Editing a nanobody against a DUF4286 family protein

The target is a DUF4286 family protein from Actinomycetes: MMVYSVRSEFSDPQTRQRYLDWLTGGHAQALITQGGALRAEVALLDDGCVETRYLFASREAFAAYEAGPAVALRADSVAKFPPSADIRTTRSTGDLAGLYDS

The starting nanobody, numbered sequentially along its chain, is: EVQLVESGGGVVQPGGSLRLSCAASGFTLSRYDMYWYRQAAGIERELIAAIGPGGYIVYVDSVKGRFTISRDNSENTMYLQMNSLRAEDTGLYYCATDVELPGGVWRAYWGQGTLVTVSS

Modelled complex:
Amino acid sequence: MMVYSVRSEFSDPQTRQRYLDWLTGGHAQALITQGGALRAEVALLDDGCVETRYLFASREAFAAYEAGPAVALRADSVAKFPPSADIRTTRSTGDLAGLYDS
Amino acid sequence: EVQLVESGGGVVQPGGSLRLSCAASGFTLSRYDMYWYRQAAGIERELIAAIGPGGYIVYVDSVKGRFTISRDNSENTMYLQMNSLRAEDTGLYYCATDVELPGGVWRAYWGQGTLVTVSS
Repeated sequence: MMVYSVRSEFSDPQTRQRYLDWLTGGHAQALITQGGALRAEVALLDDGCVETRYLFASREAFAAYEAGPAVALRADSVAKFPPSADIRTTRSTGDLAGLYDS
Repeated sequence: EVQLVESGGGVVQPGGSLRLSCAASGFTLSRYDMYWYRQAAGIERELIAAIGPGGYIVYVDSVKGRFTISRDNSENTMYLQMNSLRAEDTGLYYCATDVELPGGVWRAYWGQGTLVTVSS
């Protein structure tokens, strides 16, 4: 399994709240329903960053997302959060080394 | 420095055609998603077309069959061919991208827009 992580930093708490509302109001779910992700977690971290973590079945599933559905899904983000929003985003990929439930 | 510059806007009669250009500098256009957006008066910017690095293309329904997005990698330029223009196509047309900068930070960039007016 593969993890895709999106971490965003904000200078304006009102922008952060709009971003959280947008993420939880449909965007994160769209990576599952349209993008082929298995799971999505959206966290507001104590340092004020928002981190969204997506789980994909494989590197191939993620590559399929990036080659097609990602284009439309990122377009929505770009439209709603223009440069004046001052959001700094880092994207990372990795292997899932462990998954544990209670 | 990342820059996007739109051109090709103007006044045209209904049914007419225009070709918009988006010249990119400071990054390799073919490595990133590239977008065309439209903003009419009193309306939020809306996506009209997008092209991904692998050539995956998206159009909104209202422009399918009338608009064609393309790019010329040797000129680092994206185009929007607009045919069968209608009054509702009037607005500011922006190109945009989301690129990775040094330090691993992704940032959205927009051009200044080019005005398209469809009127008789």

Every structure and binding outcome here is a computed prediction, and none has been measured.

Can the D98->Q variant out-bind the starting design, our first parent sequence? No, it is predicted to tie, so the parent stays. D98, in the binder's CDR3 loop, rests against target V78 and forms a salt bridge with target R91. Glutamine keeps the V78 contact and hydrogen-bonds to R91, which suggests that a neutral polar group can stand in for the charge.

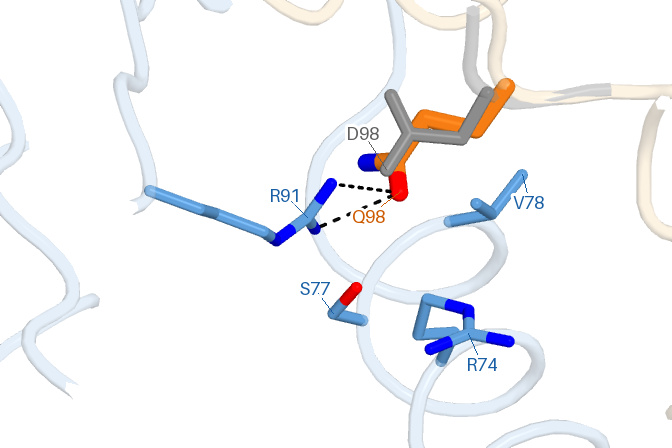
D98->Q beside target R74, S77, V78 and R91, with the old side chain in gray, the new one in orange and target residues in blue. Each close-up shows one of several predicted models, with close polar atoms joined by dashes; the description keeps to bonds found in a majority of the models.

Will Y109->M let the binder engage the target more strongly? No, predicted binding is about the same, and the edit is set aside. This CDR3 tyrosine has no lasting contact with the target, and methionine only grazes target P83.

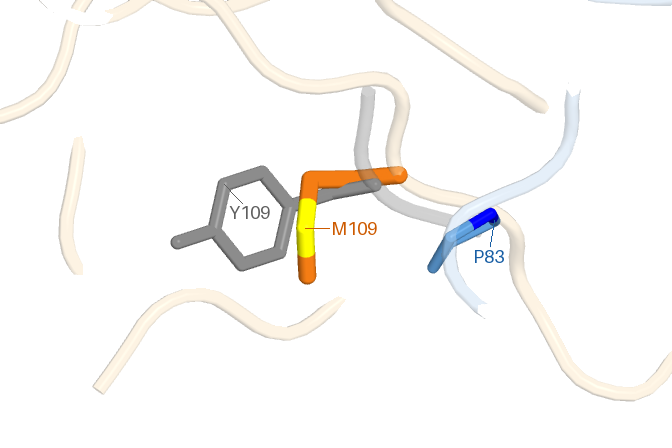
Y109->M near target P83.

Is it fair to say that G52->W outperforms the parent sequence? No, it is predicted to underperform. G52 in CDR2 just brushes target V71, whereas tryptophan lies against V71, R74 and A75 on a target helix. The binder shifts: its Y35 trades target A75 for P83, and its Y37 moves a hydrogen bond from the backbone of target A75 to that of V78. The large ring seems to gain its contacts by displacing its neighbors.

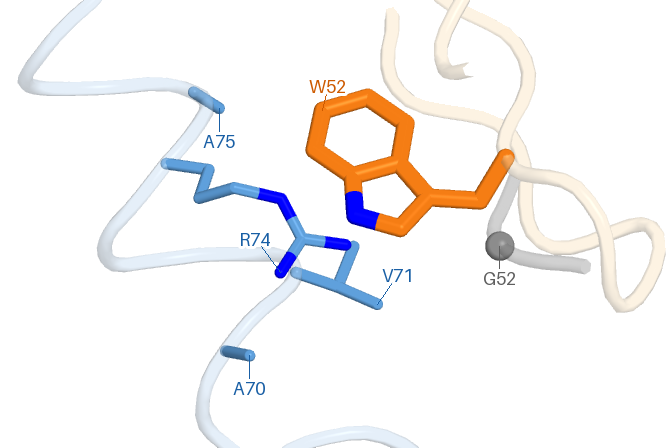
G52->W with target A70, V71, R74 and A75.

Does Y109->W undermine what the parent sequence already does well? No, it keeps pace in the prediction, though it is not adopted. Like methionine, tryptophan only skims target P83, so this position appears to lie at the edge of the interface.

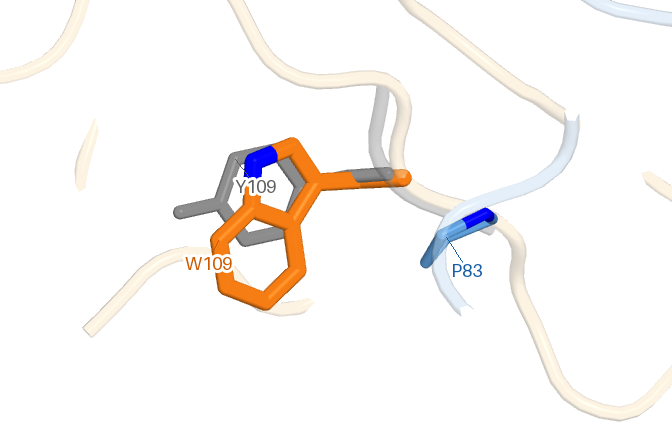
Y109->W near target P83.

Can the G52->F variant out-bind the parent sequence? No, its predicted binding falls short. Phenylalanine reaches the same three target residues as tryptophan, and again the binder shifts. Binder D33 loses target V71, while binder Y35 and Y37 lose their hold on target A75. Both rings cost the same contacts, which points to a shortage of room.

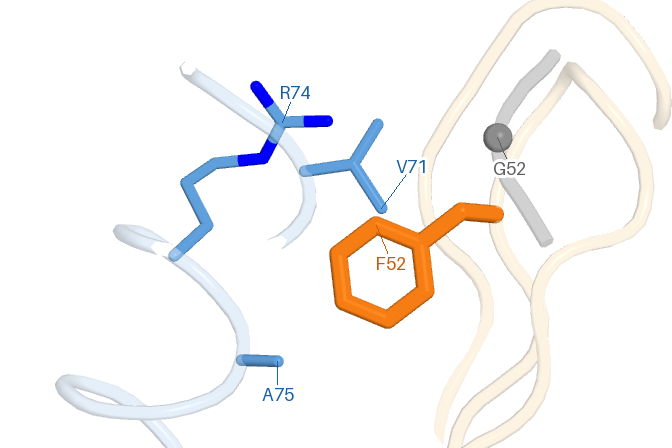
G52->F with target V71, R74 and A75.

Will V105->K strengthen the binder's grip? No, the modelled grip is far weaker. V105 in CDR3 leans on target R88, but lysine finds no stable partner, and binder W110 also loses target P83. Repulsion between the new positive charge and the arginine is a plausible cause.

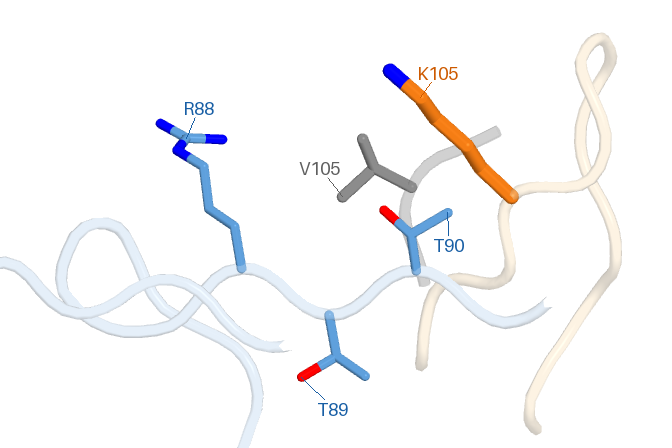
V105->K with target R88, T89 and T90.

Is it true that T28->I improves on the parent sequence? No, computed performance is on par, and threonine stays. Neither side chain makes steady contact with the target from this CDR1 position. A salt bridge appears elsewhere, between binder R107 and target D86, without any evident benefit.

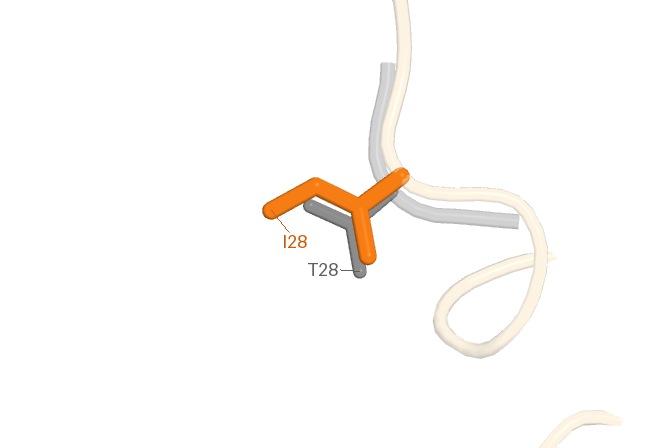
T28->I, with no target residue close enough to be drawn.

Does Y56->W undercut the parent sequence? Yes, predicted binding suffers badly. Y56 in CDR2 sits against target A67, G68 and V71. Tryptophan instead meets V71, R74, A75 and V78, farther along the helix, and the whole binder docks differently. Both residues are aromatic, but the larger double ring may not fit where tyrosine does.

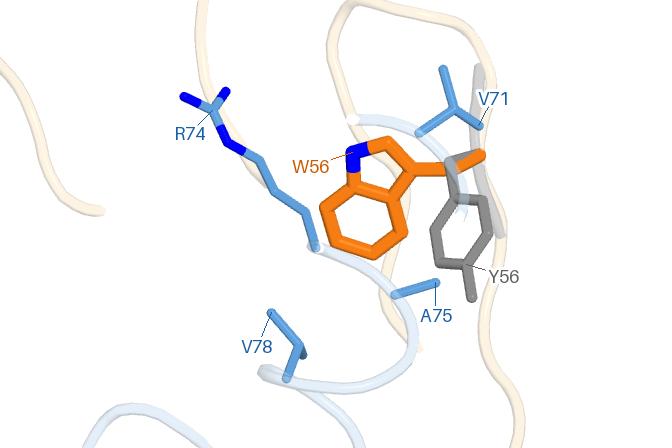
Y56->W with target V71, R74, A75 and V78, and the old binder laid onto the new pose.

Can the Y35->E variant beat the parent sequence? No, it is predicted to fall short. Y35 in CDR1 covers target A75 and V78, while glutamate keeps only A75. Binder Y56 also loses target A67, and binder A108 loses target V78. A charged carboxylate is probably a poor substitute for a broad ring on this nonpolar face of the helix.

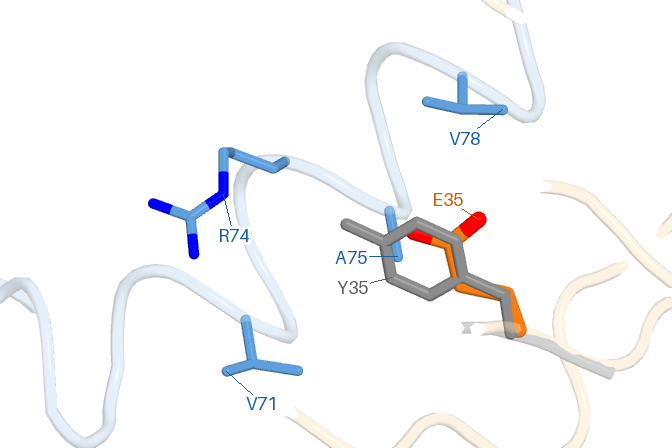
Y35->E with target V71, R74, A75 and V78.

Will G52->V help the binder engage more strongly? No, it is expected to bind far less strongly. Valine makes fuller contact with target V71 than glycine does, but the binder adopts a different pose. It fares worse than either aromatic ring, so size alone cannot be the explanation. Its branching close to the backbone may be especially hard to accommodate.

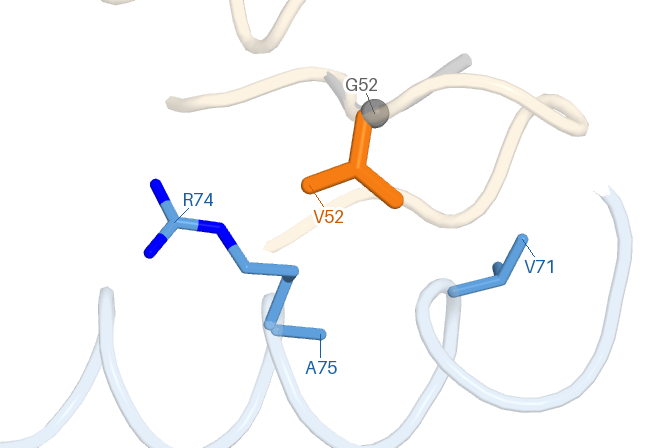
G52->V with target V71, R74 and A75, and the old binder laid onto the new pose.

Is it fair to say that A50->W outperforms the parent sequence? No, the prediction is far worse. A50 in CDR2 lightly touches target V71. With tryptophan there is no reliable binding arrangement, so there are no new contacts to interpret, and crowding against the helix is only a guess.

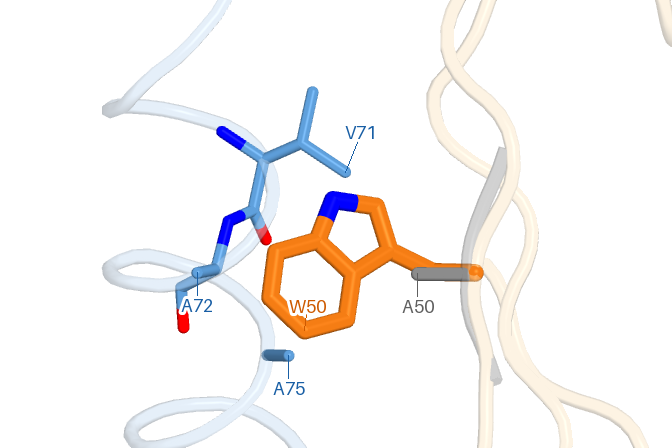
A50->W with target V71, A72 and A75, and the variant laid onto the earlier design's pose.

Does R107->K weaken the parent sequence, which is still the starting design? No, predicted binding holds level, and arginine stays. R107 in CDR3 only brushes target P83, and lysine makes no consistent contact. The swap preserves the charge and apparently has little to disturb.

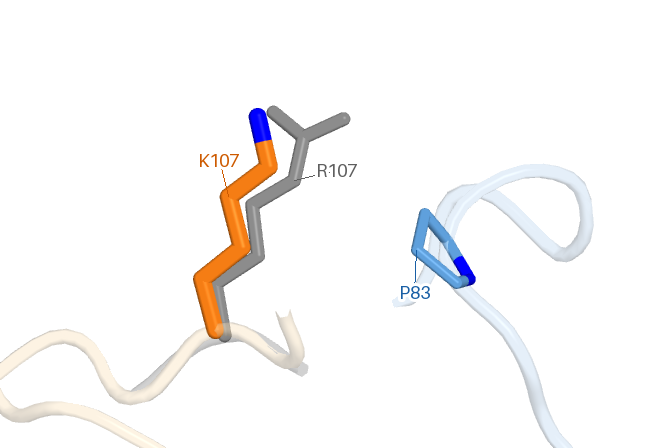
R107->K near target P83.

Can the W106->Q variant out-bind the parent sequence? Yes, it is predicted to, and it becomes the new parent. W106 in CDR3 makes a backbone-to-backbone hydrogen bond with T89 on a target strand and lies against target R91. Glutamine keeps both interactions, packs against T89 and adds a hydrogen bond to R91. Binder G104 now pairs its backbone with that of R91, and binder V58 reaches target V71, although binder V105 and A108 lose target R88 and V78, respectively. The slimmer, polar side chain may let the loop settle more closely along the strand.

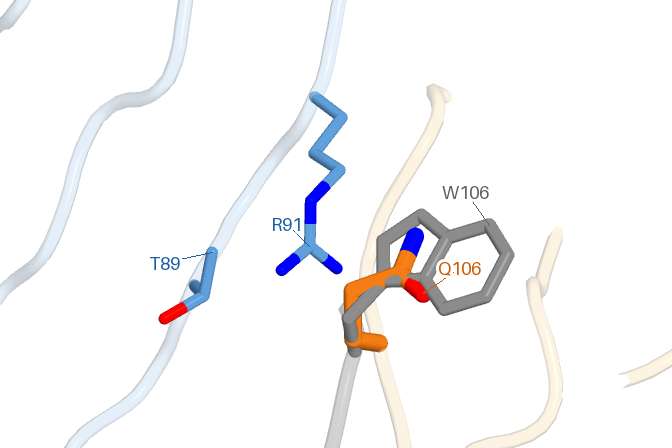
W106->Q with target T89 and R91.

Will D98->L let this new parent engage the target more strongly? Yes, predicted binding is stronger, and the edit is carried forward with Q106. In this parent, D98 touches target P83 and no longer has its salt bridge to R91. Leucine contacts target R74, V78 and P83, probably suiting this largely nonpolar patch better than an unpaired charge does. Binder Q106 loses its packing against T89 and its hydrogen bond to R91, so those contacts look dispensable.

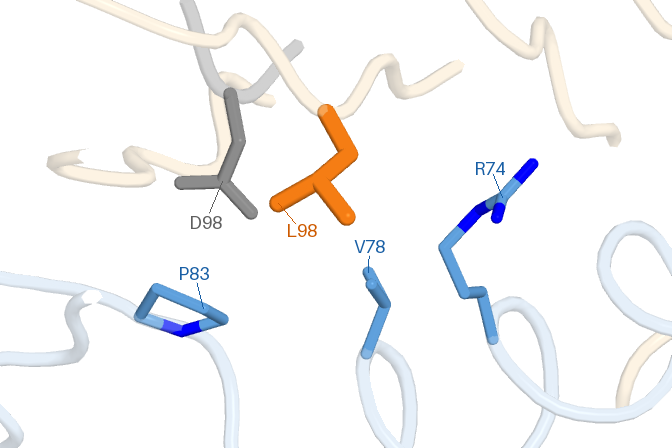
D98->L with target R74, V78 and P83.

Is it true that D33->E does better than the parent sequence? No, the two are on par in the prediction, and the parent is unchanged. From this CDR1 position, either acid touches target V71 and forms a salt bridge with target R74. The extra length seems to add nothing.

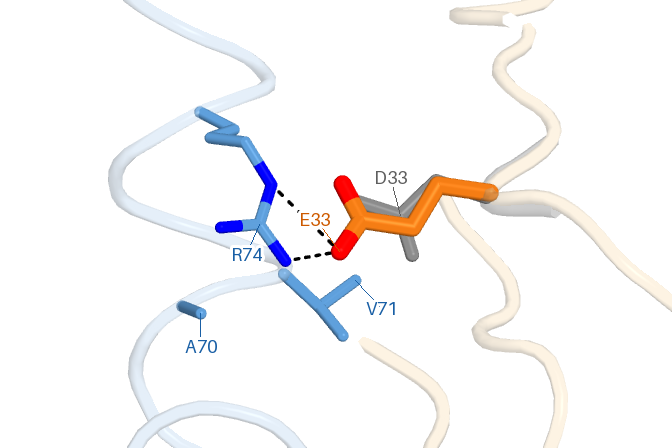
D33->E with target A70, V71 and R74.

Does A108->Y undermine the parent sequence? Yes, computed binding drops sharply. A108 in CDR3 now nestles against target P82 and shares a backbone hydrogen bond with target P83. Tyrosine gives up both to lie against V78 and P83, while binder Y35 loses V78 and binder L98 loses P83. The ring appears to compete for surface that its neighbors already cover.

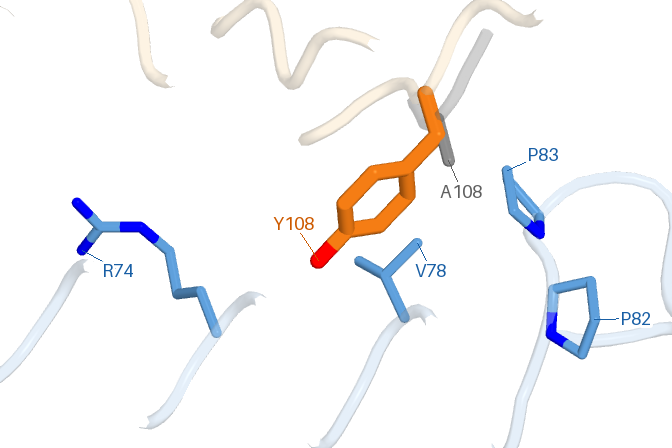
A108->Y with target R74, V78, P82 and P83.

Can the D33->N variant out-bind the parent sequence? Yes, in the prediction it can, and the edit is kept. Asparagine retains the contact with target V71 but gives up the salt bridge to R74. Binder Y35 gains a hydrogen bond to the backbone of V71, binder Y37 takes over target V78 from Y35, and binder Y56 picks up target A67. Since glutamate kept the bridge and only tied, the gain may come from a neutral side chain letting these tyrosines settle more favorably on the helix.

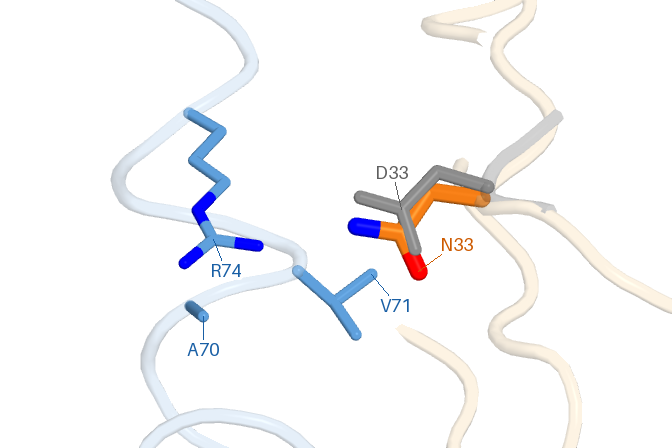
D33->N with target A70, V71 and R74.

The best design overall combines W106->Q, D98->L and D33->N. It is predicted to bind far better than the starting nanobody, and its interface is modelled with confidence.

Its sequence is: EVQLVESGGGVVQPGGSLRLSCAASGFTLSRYNMYWYRQAAGIERELIAAIGPGGYIVYVDSVKGRFTISRDNSENTMYLQMNSLRAEDTGLYYCATLVELPGGVQRAYWGQGTLVTVSS

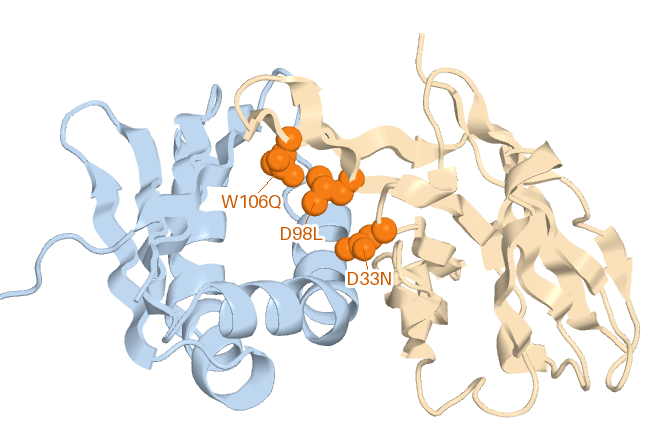
The whole final complex, with the target in pale blue, the binder in pale orange and the side chains that differ from the start as orange spheres.

The predictions favor a binder that covers the target's helical surface from A67 to A79 with aromatic and nonpolar side chains. Binder Y35, Y37, L47, Y56, V58 and W110 do that work, with Y35 and Y37 also hydrogen-bonding to the target backbone. Beside them, neutral asparagine is preferred to either acid at binder position 33, and leucine at 98 spans target V78 and P83.

Along the target's neighboring loop and strand, the favored design relies on backbone hydrogen bonds from CDR3: binder G104, Q106 and A108 pair with target R91, T89 and P83, respectively. Glutamine is preferred to tryptophan at 106, and binder E100 supplies a salt bridge to R91.

The edits tried at binder positions 28, 107 and 109 make little predicted difference. The ones to avoid add bulk at A50, G52, Y56 or A108, put an acid in place of Y35, or put lysine at 105 near target R88. Overall, the predictions favor keeping the binder's small interface residues small, so that its tyrosines and CDR3 backbone can lie close to the target.